# A nanobody against a loop and strands of a cupin domain

An arginine stood out on one strand of the site, with a glutamate and a leucine following it and a loop of small residues nearby. The target was a cupin type-2 domain-containing protein from the Terrabacteria group, and the binder was a nanobody. All structures and binding effects described here came from computation, not from measurement.

Target sequence: MHREELMSTPQSWAGIVRTPPGSASGWHHHGEYDSYIYGISGKTRLEFGPGGKESLEGEPGDVLYIPKGIVHRELALGSEEGAAFLVRVGKGEPVINVDGPDE

Starting nanobody: EVQLVESGGGLVQTGDSLRLSCAASGSLSKYPALAWFRQAPGKQRELVARVDRSGRADYADFAKVRFTISRDTAKQTVYLQMSSLRPEDTAVYYCAVTKDYDLYWGQGTQVTVSS

A model of the two together, with the target as the first chain:
Amino acid sequence: MHREELMSTPQSWAGIVRTPPGSASGWHHHGEYDSYIYGISGKTRLEFGPGGKESLEGEPGDVLYIPKGIVHRELALGSEEGAAFLVRVGKGEPVINVDGPDE
Amino acid sequence: EVQLVESGGGLVQTGDSLRLSCAASGSLSKYPALAWFRQAPGKQRELVARVDRSGRADYADFAKVRFTISRDTAKQTVYLQMSSLRPEDTAVYYCAVTKDYDLYWGQGTQVTVSS
Repeated sequence: MHREELMSTPQSWAGIVRTPPGSASGWHHHGEYDSYIYGISGKTRLEFGPGGKESLEGEPGDVLYIPKGIVHRELALGSEEGAAFLVRVGKGEPVINVDGPDE
Repeated sequence: EVQLVESGGGLVQTGDSLRLSCAASGSLSKYPALAWFRQAPGKQRELVARVDRSGRADYADFAKVRFTISRDTAKQTVYLQMSSLRPEDTAVYYCAVTKDYDLYWGQGTQVTVSS
């Protein structure tokens, strides 16, 4: 993953993220940050909820919202590099990895 | 850091089946997903299949019917079962692990499918 910062304040970060095709995150949450993700290219699947059984897919032009503290993971779908505009609002540690969702 | 070594490639005929194996030198448990990719001559490397720690798998459209990804946690091994092979499946096949949107590759194994 490549992150390009566009703007930063004491309470926010905004930038472009680019992800390799077929890559995935681990299970994590963003602590005290709310996150807003506008898809530029590629398709993403967000998995969450008990057992990781709930999901949403984002296409270019969609906005995904991830509230603070919500355990989730992201999967890059398709054969091309993904790109998105990401805004984080909050403070503290922005990525906290966990072993998995609640069962 | 885990090291990945692919095996099981070779020259086969159209319609044959082949099982690829990927041996890991360390624990796979810290990687949220394991995958197979392939790269045909003159093409970009593309996802074939991905499997997570719970055993859920995702497949590229071309692989959904003919290929199966699996893992053996006790052996630290990932498999790709390929059936009904076609000349278009000729490629170097790479095993990979993914963590934090990074991909870590093996050296690859050649699969060649003759008509």

Numbering runs sequentially along each chain, without an antibody scheme. In the starting model, the binder's CDR2 faced the strands carrying that arginine, Arg73, along with Arg45, Glu47 and Leu75. CDR3 lay along the target loop from Pro20 to Gly26, and the binder's framework residues Phe37 and Leu47 rested against Gly22 of that loop.

Substitutions always refer to the binder. Each design was built on and compared with the parent sequence, meaning the best one up to that point.

## CDR2 and CDR3 across the site

The binder was first altered by D52P+Y101F. Its predicted grip on the target stayed about as it was, and the parent sequence was kept. In CDR2, Asp52 had formed a salt bridge with the target's Arg73 while sitting close to the like charge of Glu47. Proline gave up both and leaned on Leu75. In CDR3, Phe101 kept the tyrosine's broad packing and backbone hydrogen bonds, but lacked the hydroxyl that had bonded to the target's Glu74. Neither lost polar interaction seemed essential, though gains may have offset losses.

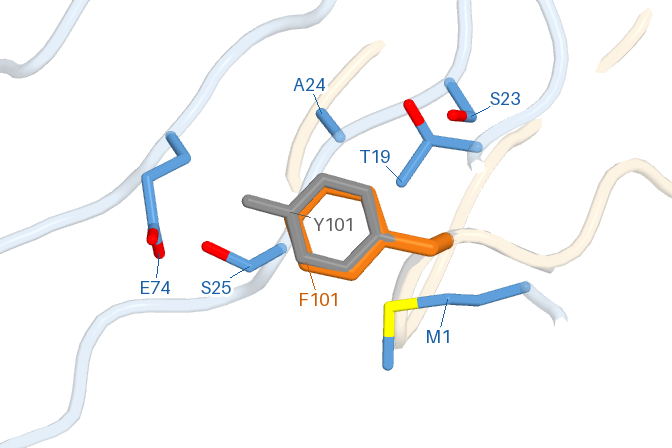
Y101F is shown among target residues including Met1, Ala24 and Glu74, with the old side chain gray, the new one orange and the target's residues blue. Each close-up shows one of several predicted models, with close polar atoms joined by dashes; only those that persist from model to model count as bonds in the text.

D58N+L103F was computed against the parent sequence, came out essentially flat for binding, and was not kept. Making CDR2 position 58 neutral removed its salt bridge with the target's Arg45, and the asparagine settled against Leu77. The binder's Asp52 picked up a bridge to Arg45, which may have compensated. In CDR3, the larger Phe103 reached the target's Gly22 as well as Ser23.

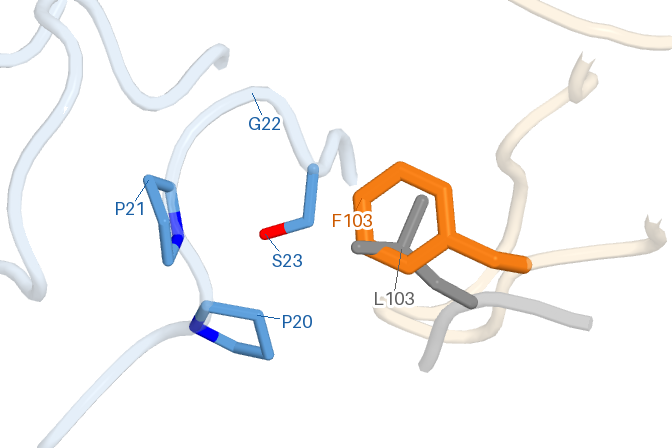
L103F is shown beside the target's Pro20, Pro21, Gly22 and Ser23.

## CDR3 along the target loop

With D100N+D102F, predicted binding went down sharply, and the pair was dropped. Both CDR3 aspartates had only grazed the target, Asp100 near Met1, Ala24 to Gly26 and Asn97, and Asp102 near Met1. The variant could not be docked with confidence, and such light contacts did not explain the loss. The aspartates may have helped shape CDR3.

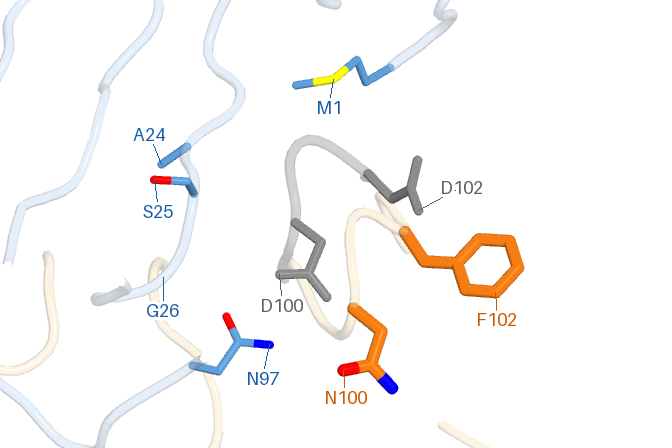
D100N+D102F is laid onto the earlier design's pose, near the target's Met1, Ala24, Ser25, Gly26 and Asn97.

T98V+D102S amounted to a predicted setback and was also dropped. Thr98 in CDR3 had packed against the target's Ala24 and hydrogen-bonded to its backbone. Valine has nearly the same shape but no hydroxyl, while serine removed the charge at the peripheral position 102. No reliable pose emerged, and the effects of the two could not be separated.

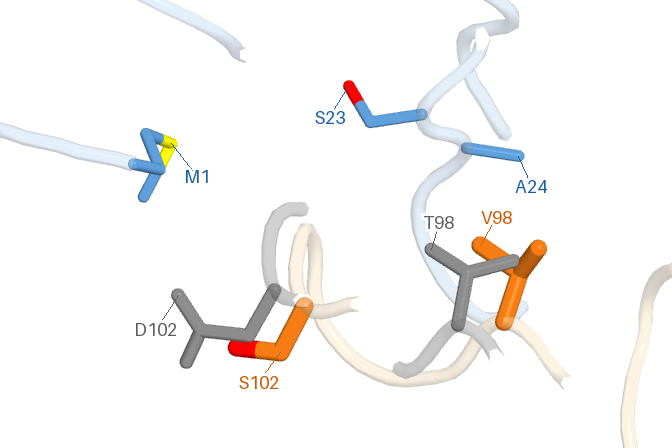
T98V+D102S is shown with the target's Met1, Ser23 and Ala24.

The binder was next altered by R56K+L103Y. Its predicted grip loosened, so the parent sequence stayed. Arg56 in CDR2 had donated a hydrogen bond to the backbone of the target's Gly52, despite lying near Arg73. Lysine kept the charge with a shorter reach, and tyrosine put a bulky, polar-tipped ring where Leu103 had met the target's Ser23. The placement of the binder became uncertain, and either change could have been responsible.

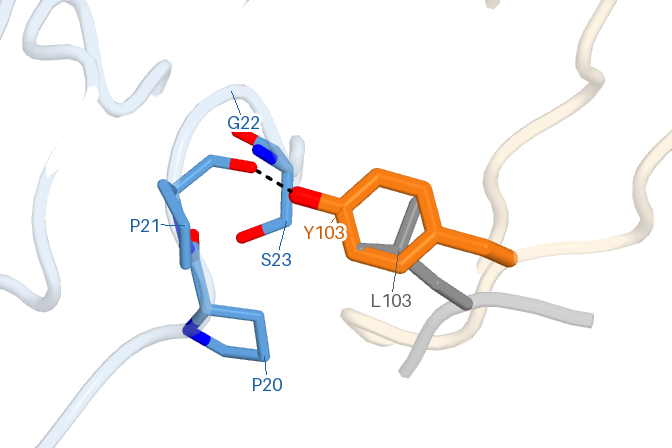
L103Y is shown beside the target loop from Pro20 to Ser23.

Computed against the parent sequence, T98D alone was negative for binding and was set aside. It replaced the threonine hydroxyl that had bonded to the target's Ala24 with a carboxylate, and the model no longer settled on a pose. A charge may have been hard to accommodate beside this uncharged loop, at least with the binder as it then stood.

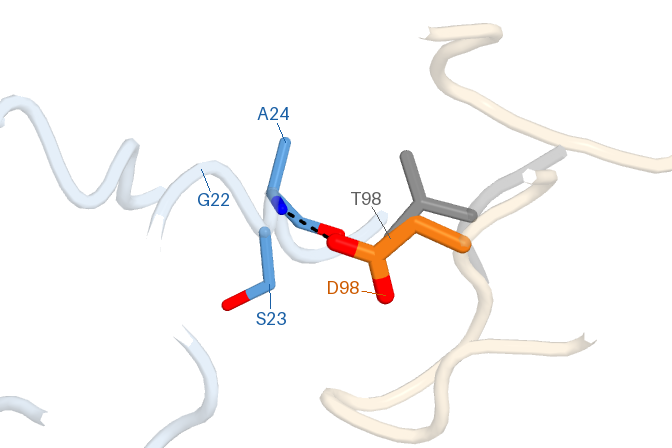
T98D is shown next to the target's Gly22, Ser23 and Ala24.

## CDR1 and CDR2 around Leu75

What happened with A33F was that predicted binding rose greatly, and this design became the parent sequence. Ala33 in CDR1 had scarcely reached the target's Ala24. The phenyl ring packed against Ala24, Arg73 and Leu75 together, spanning loop and strand. It probably filled space that the methyl group had left empty, since leucine and the long arginine side chain both make good partners for an aromatic ring. The binder's Asp52 also no longer sat close to the target's Glu47.

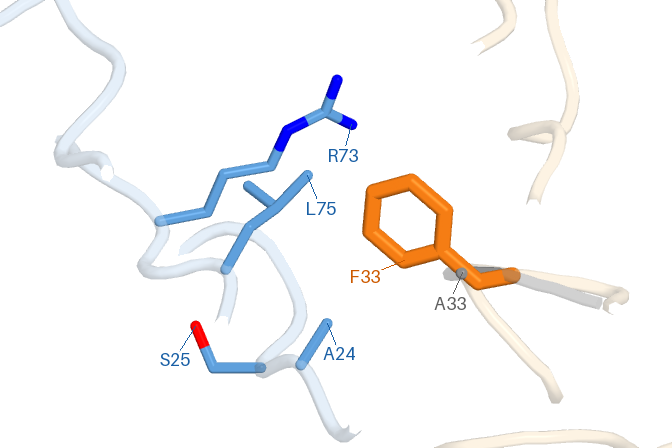
A33F is shown among the target's Ala24, Ser25, Arg73 and Leu75.

In summary, F33T+T98Y was a large predicted setback and was not carried forward. It removed the ring that had lain against the target's Ala24, Arg73 and Leu75, and put a much larger side chain where Thr98 had bonded to Ala24. No dependable pose was found. Losing the ring was a likely cause, although the tyrosine may also have crowded the loop.

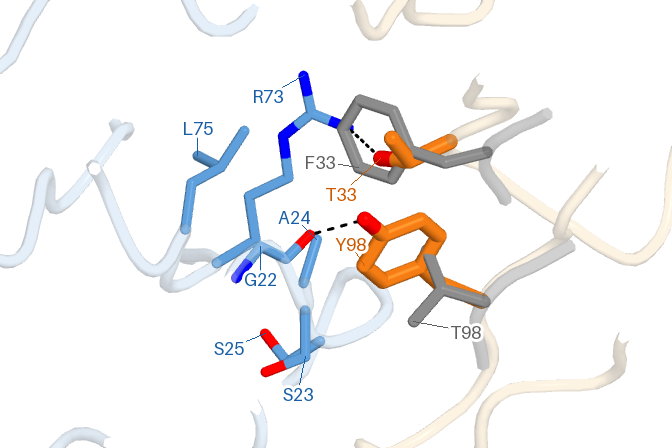
F33T+T98Y is shown with the target's Gly22 to Ser25, Arg73 and Leu75.

The binder was then altered by R50M. Its modelled grip became far weaker, and the arginine was retained. Arg50 in CDR2 had hydrogen-bonded to the backbone of the target's Gly22 and Ala76 and packed against Leu75. Methionine, long but unable to donate such bonds, only rested on Gly22. Removing a positive charge near the target's Arg45 did not make up the difference.

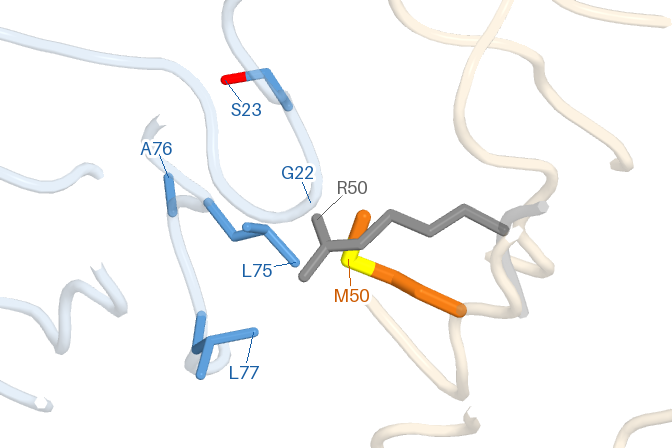
R50M is shown near the target's Gly22, Ser23, Leu75, Ala76 and Leu77.

R50V, computed against the same parent sequence, was strongly negative for binding and was discarded. Valine kept the packing on the target's Leu75 but lost the backbone hydrogen bonds, and the binder's Arg56 lost its bond to Gly52. Since both nonpolar replacements fared poorly, the value of Arg50 probably lay in its guanidinium group tying the target's loop and strand backbones to the binder.

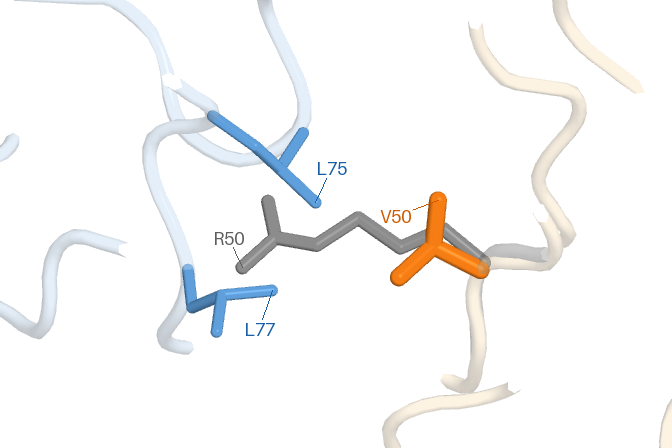
R50V is shown by the target's Leu75 and Leu77, with the old binder laid onto the new pose.

## CDR1 and CDR3 around Ala24

With K99L, predicted binding stayed put, as did the parent sequence. Lysine and leucine at this CDR3 position both merely brushed the target's Ala24, so the added hydrophobic surface had little to cover. A new hydrogen bond from the binder's Arg50 to the backbone of the target's Ser23 brought no evident benefit.

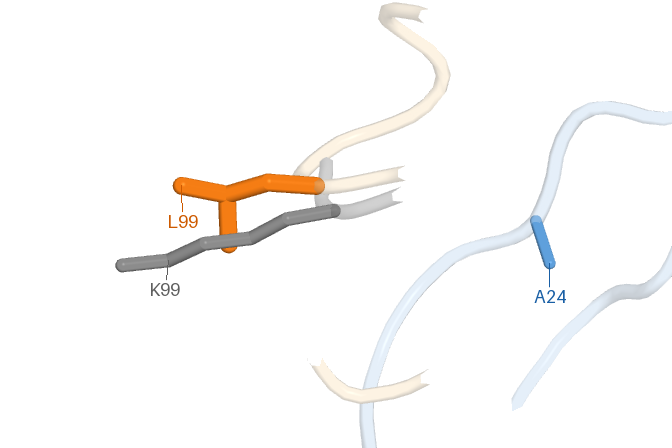
K99L is shown near the target's Ala24.

F33Y+T98I added up to a predicted improvement and became the parent sequence. Tyr33 kept the ring's packing, extended it to the target's Ser25, and added hydrogen bonds to the Ser25 backbone and to Arg73. Ile98 gave up the threonine's bond to Ala24 and packed against Ser23 instead. Elsewhere, the binder's Arg50 bonded to the Ser23 backbone, while its Pro32 lost touch with Gly26. The gain could not be assigned to either substitution alone.

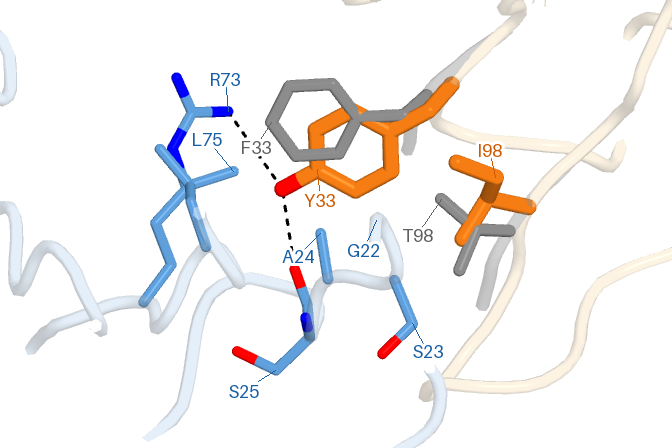
F33Y+T98I is shown among the target's Gly22 to Ser25, Arg73 and Leu75.

The binder was altered by I98P. Its predicted grip loosened greatly, and isoleucine stayed. The side chain that had lain against the target's Ser23 was gone, and no convincing complex was modelled. Proline restricts the backbone and lacks an amide hydrogen, so it may have distorted the base of CDR3.

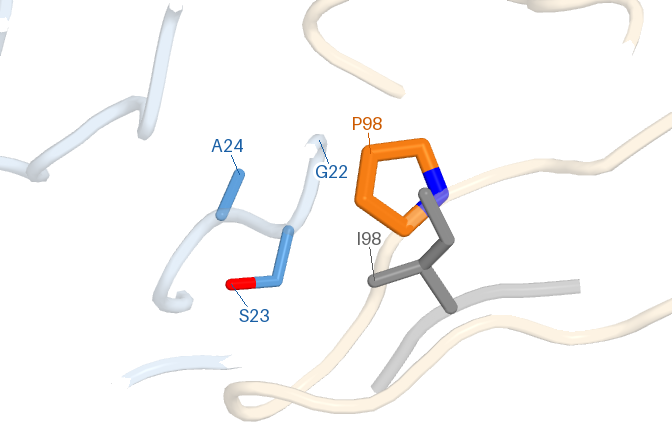
I98P is shown beside the target's Gly22, Ser23 and Ala24.

Computed against the parent sequence, I98D was negative for binding and was not adopted. Asp98 still packed on the target's Ser23 and gained a hydrogen bond to the Ala24 backbone, while the binder's Asp100 gained one to Gly26. However, the binder's Tyr33 lost its packing against Arg73 and Leu75. The new bonds apparently did not repay that loss.

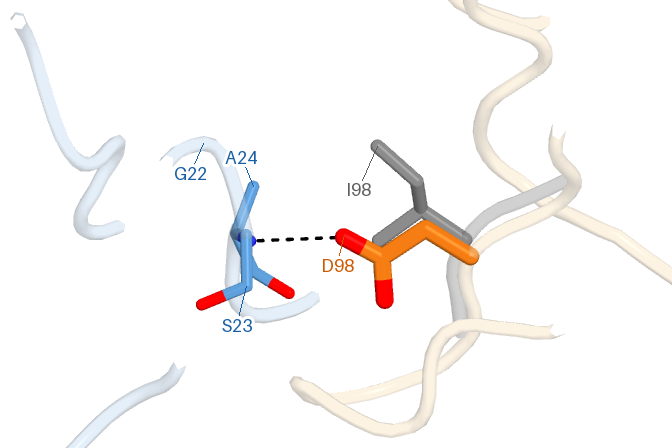
I98D is shown against the target's Gly22, Ser23 and Ala24.

When Y33F+I98D was tried, predicted binding stayed about level, leaving the parent sequence in place. Asp98 made the same contacts as in the preceding design. Phe33 lacked the tyrosine's hydrogen bonds, but it held its packing on the target's Ala24, Arg73 and Leu75, and the binder's Pro32 returned to Gly26. The two designs differed only at position 33, suggesting that the cost of Asp98 depended on its surroundings and that phenylalanine suited it better than tyrosine did.

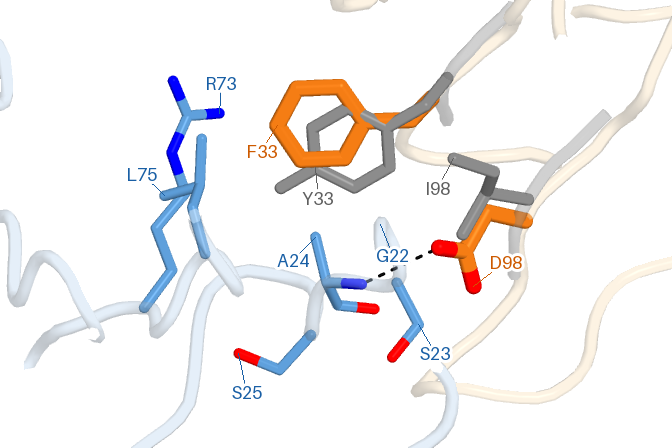
Y33F+I98D is shown with the target's Gly22 to Ser25, Arg73 and Leu75.

L34T was, in summary, a neutral change in the predictions and was not kept. Neither leucine nor threonine at this CDR1 position made lasting contact with the target. The neighbouring Tyr33 lost its packing on the target's Leu75 without an apparent penalty, so that contact alone did not seem decisive.

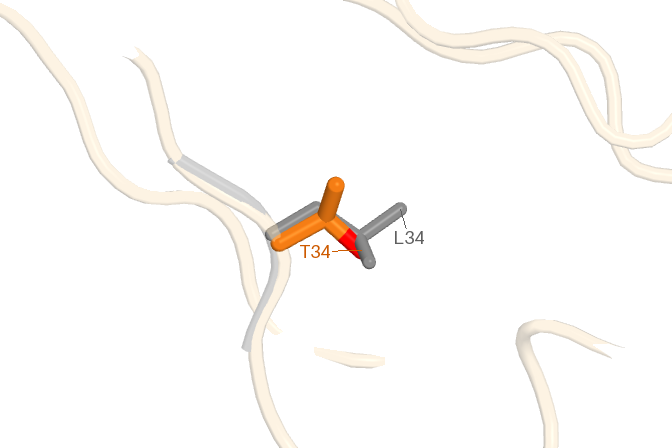
L34T is shown with no target residue close enough to be drawn.

The binder was altered by I98T+L103G. Its predicted grip weakened severely, and the pair was rejected. Ile98 had packed against the target's Ser23, and Leu103 against Pro20 and Ser23. The variant had no trustworthy pose. Threonine had served at position 98 in earlier parent sequences, so suspicion fell on the glycine, which removed a side chain and could have made CDR3 more flexible. It was not tested alone.

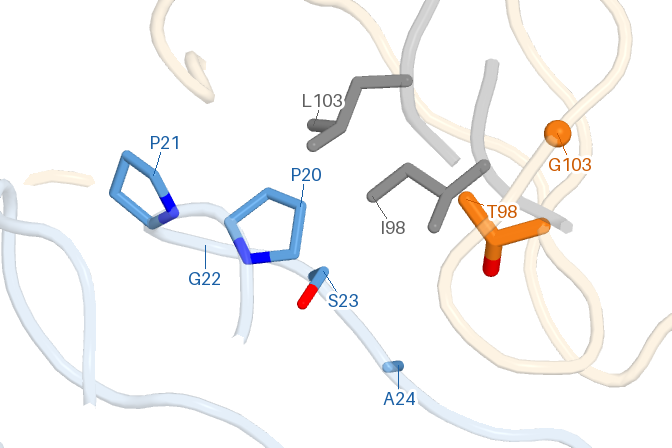
I98T+L103G is shown along the target loop from Pro20 to Ala24.

Computed against the parent sequence, P32N+Y33F was positive for binding and was carried forward. Pro32 in CDR1 had made no lasting contact in the parent sequence, whereas Asn32 packed against the target's Ser25 and Gly26 and hydrogen-bonded to the Gly26 backbone. Phe33 gave up the tyrosine's hydrogen bonds but kept the packing on Ala24, Arg73 and Leu75, and the binder's Ile98 now touched Ala24. A small amide plausibly suited the exposed backbone at a glycine, though the two substitutions shared the credit.

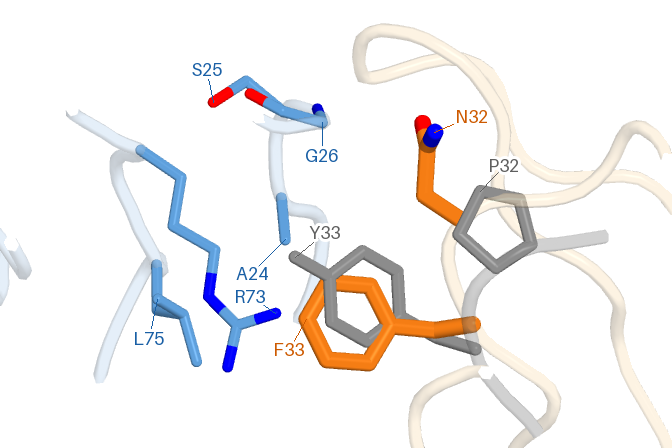
P32N+Y33F is shown among the target's Ala24, Ser25, Gly26, Arg73 and Leu75.

## The whole interface

That design was the best overall, differing from the start by P32N+A33F+T98I. It was predicted to bind far better than the starting nanobody, and its interface was modelled with confidence.

Final nanobody: EVQLVESGGGLVQTGDSLRLSCAASGSLSKYNFLAWFRQAPGKQRELVARVDRSGRADYADFAKVRFTISRDTAKQTVYLQMSSLRPEDTAVYYCAVIKDYDLYWGQGTQVTVSS

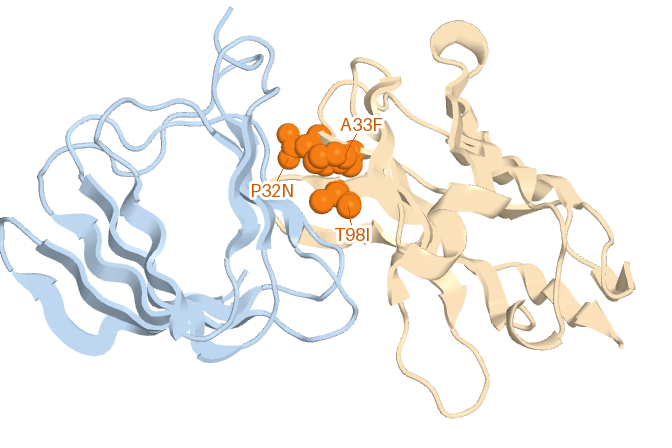
The whole final complex is shown with the target pale blue, the binder pale orange and the side chains that differ from the start as orange spheres.

Most clearly, the predictions favored an aromatic ring at binder position 33, lying against the target's Ala24, Arg73 and Leu75, and arginine at position 50, bonding to the backbone at Gly22, Ser23 and Ala76. Asparagine at 32 and isoleucine at 98 belonged to the best combination, though each arrived with a second substitution. Much of this site offered backbone and small residues, and it appeared to reward close packing together with well-placed hydrogen-bond donors.

The best design also kept an aromatic residue at 101, spread over the target's Met1, Thr19, Ala24, Ser25 and Glu74, and leucine at 103 against Pro20 and Ser23. Its Asp52, Arg56 and Asp58 paired with the target's Arg73, Glu47 and Arg45, respectively, although either aspartate could be replaced within a paired substitution at little predicted cost.

The predictions argued against methionine or valine at 50, a small residue at 33 and proline at 98, while aspartate at 98 was a risk that depended on its neighbours. They also advised caution over glycine or tyrosine at 103, lysine at 56 and replacing the aspartates at 100 and 102, all of which were tested only in pairs.